# Shaping a nanobody against a ribonuclease P protein

The target is the protein component of ribonuclease P from Acidithiobacillaceae, part of the enzyme that trims precursor tRNAs. The site spans exposed strands, neighbouring helices and loops, with basic side chains set among hydrophobic ones.

Target sequence: MTAKAQPHGFERRYRLRHKAEIRRTLSEGRKRSFPELACYVLANDRGFARLGLAVSRKVGNAVLRNRVKRRLREAFRQSPWRDQGKDLMVVAKPASAQGSYQTLSMRVDAVLRP

Starting nanobody: QVQLVESGGGLVQAGGSLRLSCAASGSGGGFDTSGWYRQAPGKQRELVAVIVEEDYILYADSVEGRSTISSDNAKNTVYLQLSSLKPEDTAVYYCNARVKRDRYSPDLEDYWGQGTQVTVSS

Modelled complex:
Amino acid sequence: MTAKAQPHGFERRYRLRHKAEIRRTLSEGRKRSFPELACYVLANDRGFARLGLAVSRKVGNAVLRNRVKRRLREAFRQSPWRDQGKDLMVVAKPASAQGSYQTLSMRVDAVLRP
Amino acid sequence: QVQLVESGGGLVQAGGSLRLSCAASGSGGGFDTSGWYRQAPGKQRELVAVIVEEDYILYADSVEGRSTISSDNAKNTVYLQLSSLKPEDTAVYYCNARVKRDRYSPDLEDYWGQGTQVTVSS
């Protein structure tokens, strides 16, 4: 029972989820645009990266959108740059459903890298 | 010079509706991220709604379910429809947008409109 809280606690601490923080990242963050993603990056003082996700309804149905979310979360988890103090808001565009995992992973790495 | 101009504010009865418009002139392209903020007297400016890429929308909890934001990049305009207005919605409403300063600018810049007063009477 208590061990099950770790994935959610870990996920919570690495999530960019409060509306004020998301708004700040979207308004003040540097934009990096790709065919698959619009990425917004804002420095933080936490010593680790946080991820916020939005998947466009134009991507497809809930199944496709959830798949894109899972792939982006995994790309973030696997990134060697997760220790960068960056808040990252990723808005996934329709092409994200058609792209490879490797392409999405490269985009996430590119925006987290110093 | 980029200039954002709001319109559609005014005095309205509680329960009524308003449509706010914000048009940009002088920009080098369409809106990237745009939205509406409001400031009641003595309060901090707060988010009402943001739209990104004409698609992703974030609403403040206080207006979710009774507001609609949309954008039309062909007209360089962002809209906010508010319905079921309450006296608490009384504020100056500001348009905000990130756009290129001109077509040669590599960076998006953040601009604010002058604000439009919305007053909801009980």

All structures and binding effects here come from computer modelling, not experiment. Residues are numbered sequentially along each chain, not by an antibody scheme. Each round makes replacements in the binder's template, the best design so far.

## CDR1 and the target's strands

What happens with tryptophan in place of Asp32, valine in place of Tyr56, asparagine in place of Arg98 and tyrosine in place of Leu108? The modelled interaction is essentially unchanged, and the template stays. CDR1's Trp32 lies against target Lys31, Ser33 and Tyr40 but gives up the salt bridge to Lys31. CDR2's Val56 loses the tyrosine's hydrophobic contacts, and CDR3's Asn98 loses the arginine's hydrogen bonds. The binder repositions and its Ile57 reaches target Ala54 and Val91, perhaps compensating.

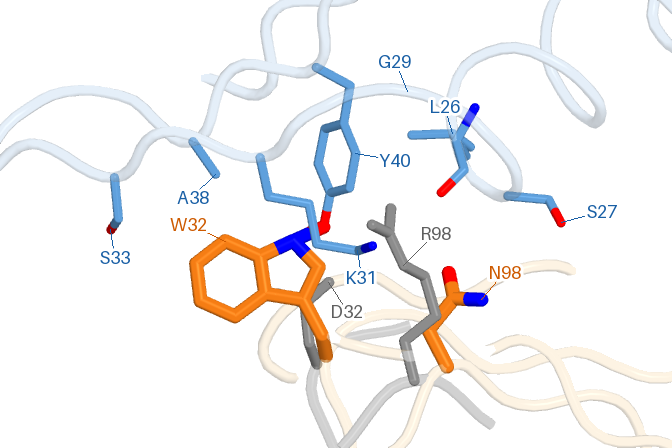
Trp32 and Asn98 near target Leu26, Lys31 and Tyr40, with old side chains gray, new ones orange and target residues blue. These views use one predicted model apiece and draw its polar contacts as dashes; the discussion ignores those that don't recur across predictions.

What does leucine in place of Thr33 do? It is predicted to stabilize the complex greatly and enters the template. Threonine hydrogen-bonds to target Tyr40, whereas leucine nestles against Lys31, Ala38 and Tyr40 and adds a backbone hydrogen bond to Lys31. The binder also shifts, bringing its Tyr37 and Val50 to target Leu26, so the benefit may owe as much to the new seating as to the side chain.

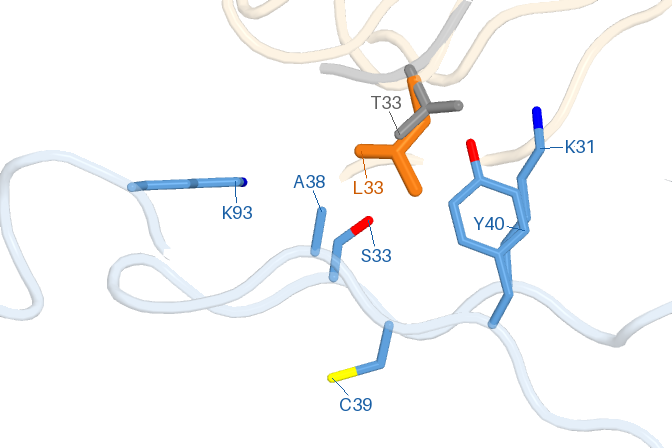
Leucine in place of Thr33 near target Lys31, Ala38 and Tyr40, with the old binder laid onto the new pose.

How does CDR3 fare with glutamine in place of Ala97, asparagine in place of Arg98 and tyrosine in place of Asp110? This design is expected to be a much weaker binder and is dropped. Gln97 finds no lasting partner, Asn98 lacks the arginine's hydrogen bond to target Ser33, and Tyr110 forfeits a salt bridge to target Lys31. Losing these polar links plausibly contributes.

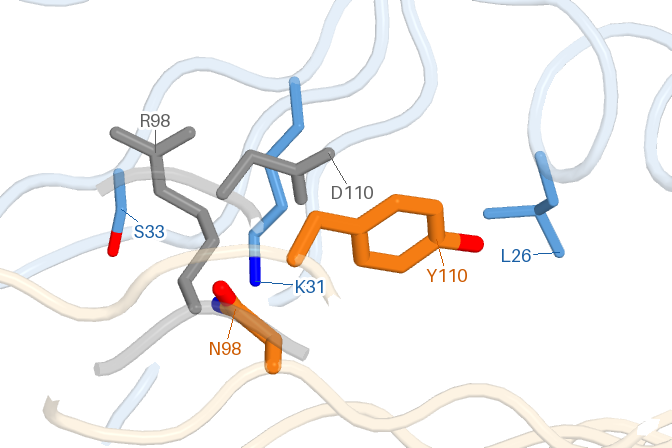
Asn98 and Tyr110 with target Leu26, Lys31 and Ser33.

## CDR2 and the helix around target Leu26

What follows from phenylalanine in place of Leu58 and lysine in place of Arg98? The modelled interaction gets stronger, and both join the template. CDR2's Phe58 covers the same target residues as leucine: Lys19, Ile22, Arg23 and Leu26. Its flat ring may fit their nonpolar surfaces better. Lys98 stays against target Lys31 without the bond to Ser33, and binder Asp61 regains a salt bridge to target Lys19. Neither replacement can be credited separately.

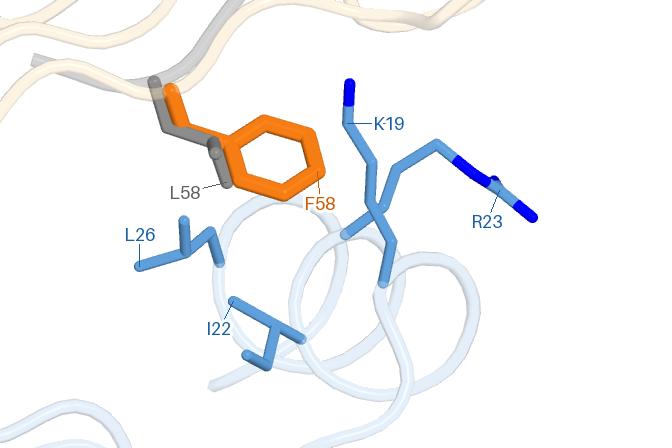
Phenylalanine in place of Leu58 against target Lys19, Ile22, Arg23 and Leu26.

What about glutamate in place of Asp32 and valine in place of Pro106? Predicted binding hardly moves, so the template stands. Neither original residue holds a steady contact here. The longer Glu32 reaches target Lys31, while CDR3's Val106 meets target Phe34 and pairs its backbone with Ser33. Added contacts need not bring a net gain.

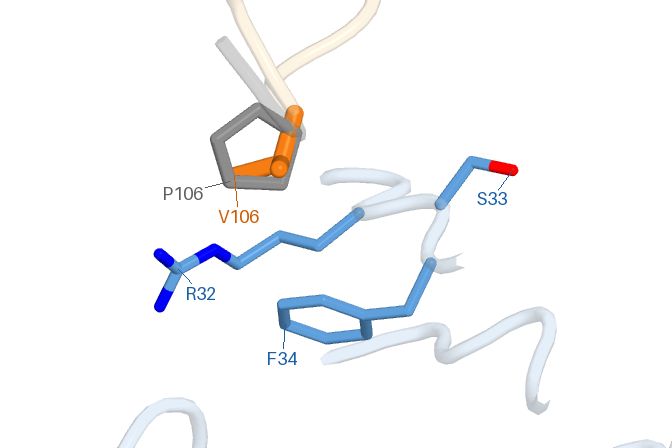
Valine in place of Pro106 beside target Arg32, Ser33 and Phe34.

How does tryptophan in place of Phe58 compare? It is predicted to destabilize the complex and is not kept. The indole still touches target Lys19, Arg23 and Leu26 but leaves Ile22. As this is the only replacement, the larger ring seems a poorer fit to the helix.

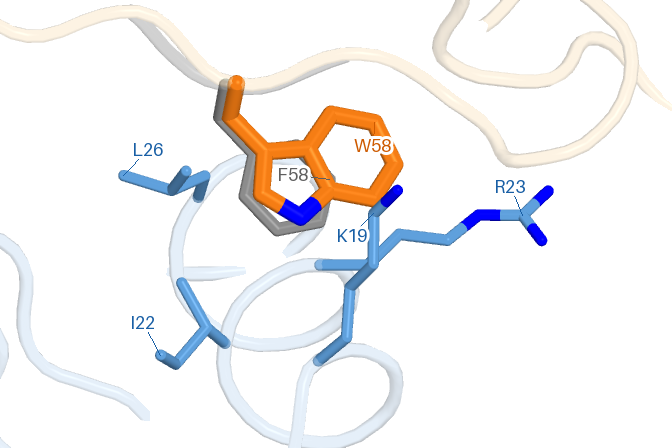
Tryptophan in place of Phe58 with target Lys19, Ile22, Arg23 and Leu26.

What comes of isoleucine in place of Glu54, glutamine in place of Tyr56, threonine in place of Phe58 and asparagine in place of Asp107? The modelled interaction gets far weaker, and the template remains. No reliable binding arrangement emerges, so new contacts cannot be read. The set removes a salt bridge to target Lys58 and both the ring on the helix and the ring on target Ala54, Met89 and Val91, probably too much at once.

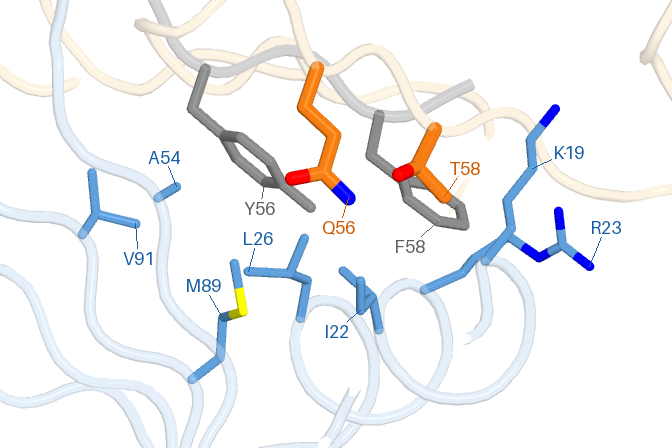
Thr58 and Gln56 shown with target Ile22, Leu26, Ala54, Met89 and Val91.

What results from aspartate in place of Ser34, leucine in place of Phe58, threonine in place of Pro106 and glutamine in place of Leu108? Expected binding is about level, leaving the template as it is. Leu58 touches only target Ile22 and Arg23. Meanwhile, binder Asp34 newly bonds to target Lys31 and Tyr40, and Thr106 and Gln108 hydrogen-bond along the target strand from Lys31 to Ser33. Gains on the strand may offset losses on the helix.

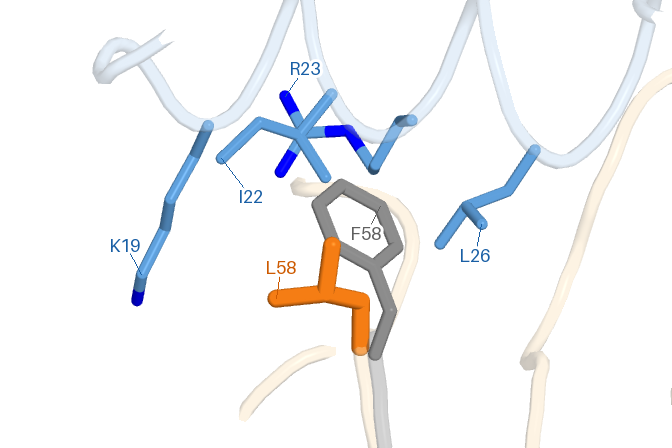
Leucine in place of Phe58 near target Lys19, Ile22, Arg23 and Leu26.

## The loops along the strand edge and sheet

How does the design respond to lysine in place of Val99, glutamate in place of Asp107 and valine in place of Leu108? A much weaker binder is expected, and the set is discarded. Glu107 forms salt bridges with target Arg30 and Arg32 that aspartate did not, Val108 settles on target Lys31, and position 99 stays unengaged. These contacts do not account for the decline.

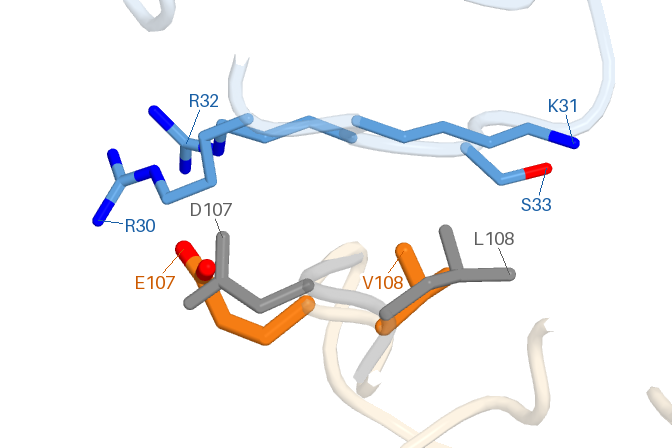
Glu107 and Val108 along target Arg30, Lys31, Arg32 and Ser33.

What is the effect of aspartate in place of Glu53, histidine in place of Phe58 and phenylalanine in place of Tyr59? They are predicted to destabilize the complex sharply and go no further. The shorter Asp53 only grazes target Lys93, where glutamate rested, and position 59 remains marginal. His58 keeps phenylalanine's neighbours, but its more polar ring may suit them less well.

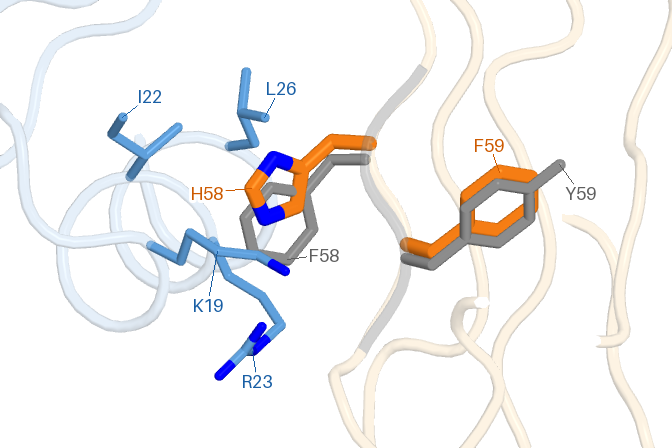
His58 and Phe59 beside target Lys19, Ile22, Arg23 and Leu26.

Where do glycine in place of Glu54, valine in place of Pro106 and asparagine in place of Asp110 lead? The modelled interaction gets much weaker, so the template holds. Val106 repeats its earlier strand contacts and Asn110 merely brushes the target, while Gly54 abandons the salt bridge to target Lys58. Removing acidic groups near a basic surface, or loosening CDR2 with glycine, could be responsible.

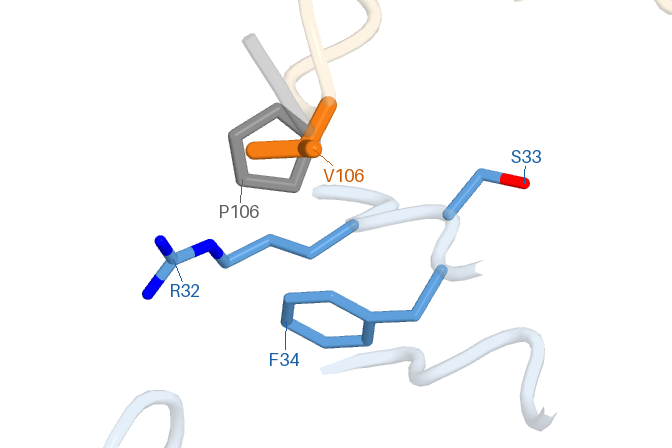
Valine in place of Pro106 next to target Arg32, Ser33 and Phe34.

What do glycine in place of Ser34, alanine in place of Glu53, and glutamate in place of both Asp55 and Tyr56 produce? The result is expected to be a far weaker binder and is set aside. Glu55 gains a salt bridge to target Arg57, but Ala53 scarcely reaches target Lys93, and position 34 still touches nothing steadily. Glu56 loses target Ala54, Met89 and Val91, a hydrophobic patch probably ill suited to a charge.

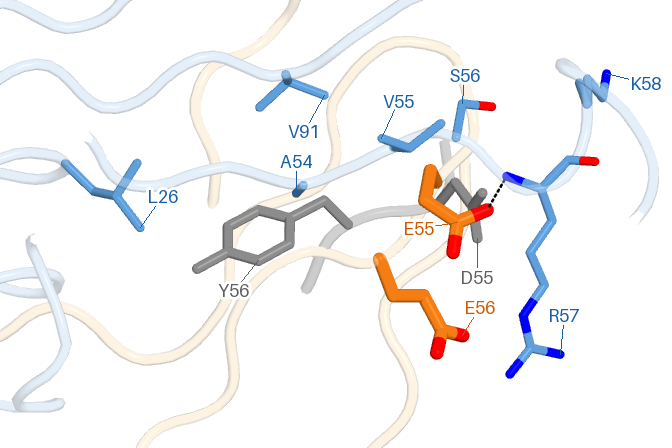
Glu55 and Glu56 with target Ala54, Ser56, Arg57 and Val91.

And valine in place of both Pro106 and Leu108? The pair is predicted to destabilize the complex heavily and is not adopted. Val106 gains target Ser33 and Phe34, and Val108 gains target Lys31, so the contacts offer no explanation.

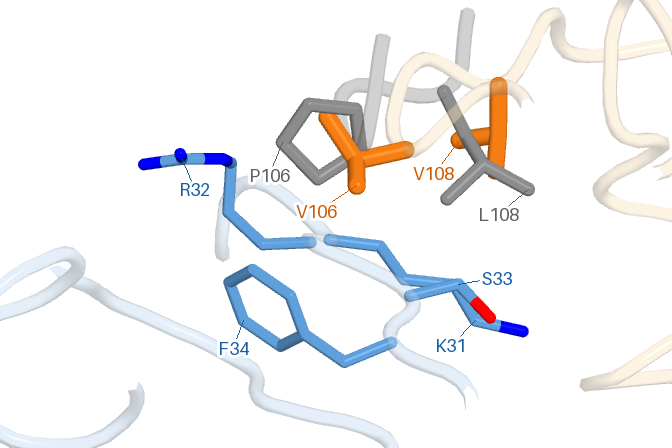
Val106 and Val108 along the target strand from Lys31 to Phe34.

What changes with glycine in place of Glu53, phenylalanine in place of Tyr56, tyrosine in place of Phe58 and tryptophan in place of Leu108? The modelled interaction gets weaker, and the template is retained. Tyr58 preserves the helix contacts, and Trp108 spreads over target Lys31 to Ser33. However, the binder shifts: Gly53 leaves target Lys93, Phe56 leaves target Met89 for Val55 and Ser56, and binder Asp55 releases target Arg57. These CDR2 losses may outweigh the gains.

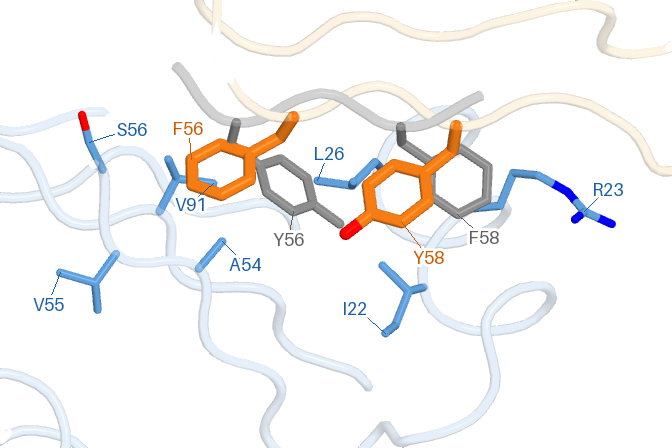
Phe56 and Tyr58 near target Ile22, Leu26, Ala54 and Val91.

## The surface around target Lys31 and Tyr40

What happens with aspartate in place of Leu33, glutamate in place of Asp107 and valine in place of Leu108? This is expected to be a stronger binder and becomes the template. Leu33 no longer holds a steady contact, whereas Asp33 pairs with target Lys31 and hydrogen-bonds to Tyr40. Binder Glu53 also reaches that lysine. Glu107 and Val108 make the same contacts as in the earlier weakened design, suggesting that Asp33 matters, though it is never tested alone.

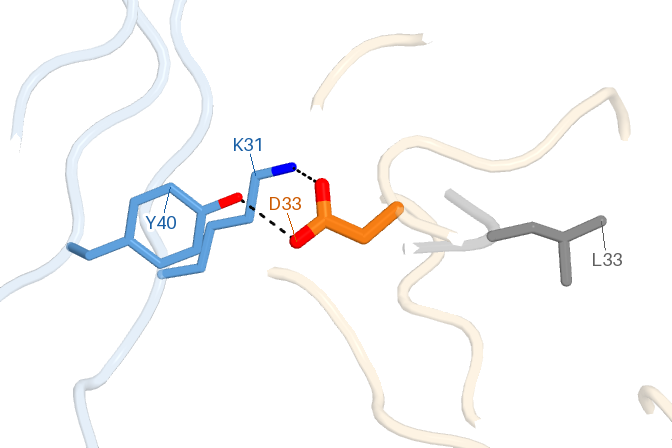
Aspartate in place of Leu33 with target Lys31 and Tyr40.

How do glutamate in place of Asp32, leucine in place of Tyr56, lysine in place of Val99 and arginine in place of Tyr104 perform? They are predicted to stabilize the complex, and all enter the template. Glu32 keeps the hydrogen bond to target Ser33 and adds a salt bridge to Lys31. Leu56 moves from the hydrophobic patch to target Ser56, while Lys99 and Arg104 have no steady partners. Binder Tyr59 and Asp61 engage target Arg23 as Phe58 leaves Lys19 and Ile22. The new polar links may explain the gain.

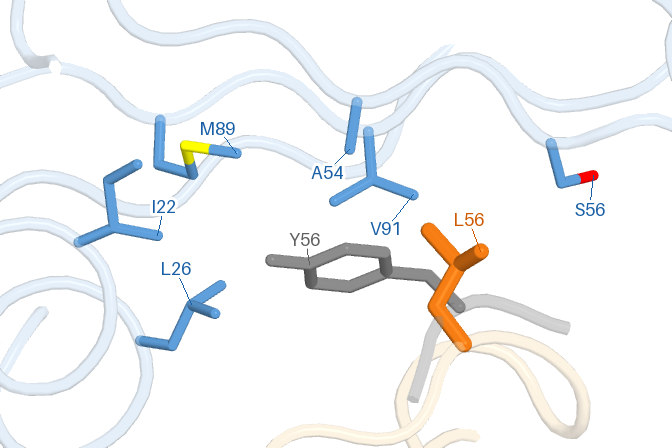
Leucine in place of Tyr56 near target Ala54, Ser56, Met89 and Val91.

What about glutamine in place of Asp33, serine in place of Lys100 and isoleucine in place of Ser105? The modelled interaction gets weaker, and the template is unchanged. Gln33 hydrogen-bonds to target Lys31 and Tyr40 but cannot form a salt bridge, and binder Glu53 loses its own to Lys31. Ser100 lets go of target Ser33, and position 105 stays peripheral. The lost charge pairing is a likely contributor.

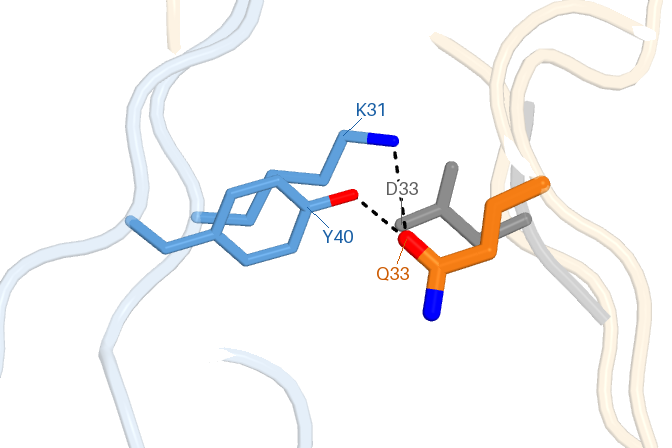
Glutamine in place of Asp33 beside target Lys31 and Tyr40.

## What the target wants

The best design is the template with Glu32, Asp33, Leu56, Phe58, Lys98, Lys99, Arg104, Glu107 and Val108. It is expected to be a much stronger binder than the starting nanobody, with a confidently modelled interface.

Final nanobody: QVQLVESGGGLVQAGGSLRLSCAASGSGGGFEDSGWYRQAPGKQRELVAVIVEEDLIFYADSVEGRSTISSDNAKNTVYLQLSSLKPEDTAVYYCNAKKKRDRRSPEVEDYWGQGTQVTVSS

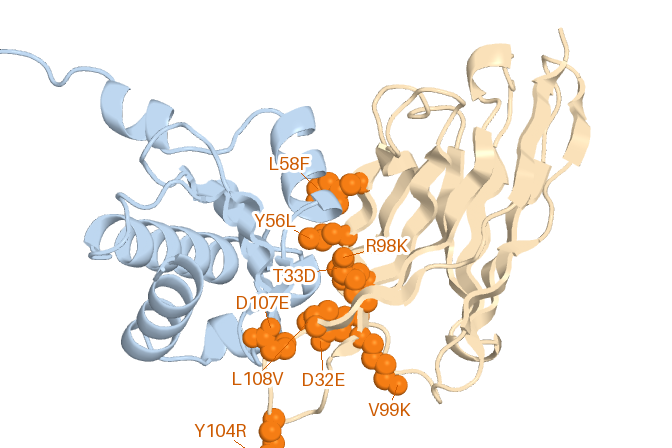
The whole final complex, with the target pale blue, the binder pale orange and side chains that differ from the start as orange spheres.

The predictions favor acidic side chains at binder positions 32, 33 and 53, clustered around target Lys31, with Asp33 also bonding to target Tyr40. Leucine at 33 helps the starting design too, so that preference depends on context. They favor phenylalanine at binder position 58 against target Leu26, with binder Tyr59 and Asp61 holding target Arg23. Tyrosine or leucine can serve at binder position 56. In CDR3, Pro106, Glu107 and Val108 follow the target strand from Arg30 to Phe34, although the last two help only in some company.

The predictions argue against tryptophan at binder position 58. Less certainly, since these changes come in groups, they disfavor shortening binder Glu53, removing the acids at 54 and 110, putting glutamine or glutamate at 56 or threonine or histidine at 58, and pairing valines at 106 and 108.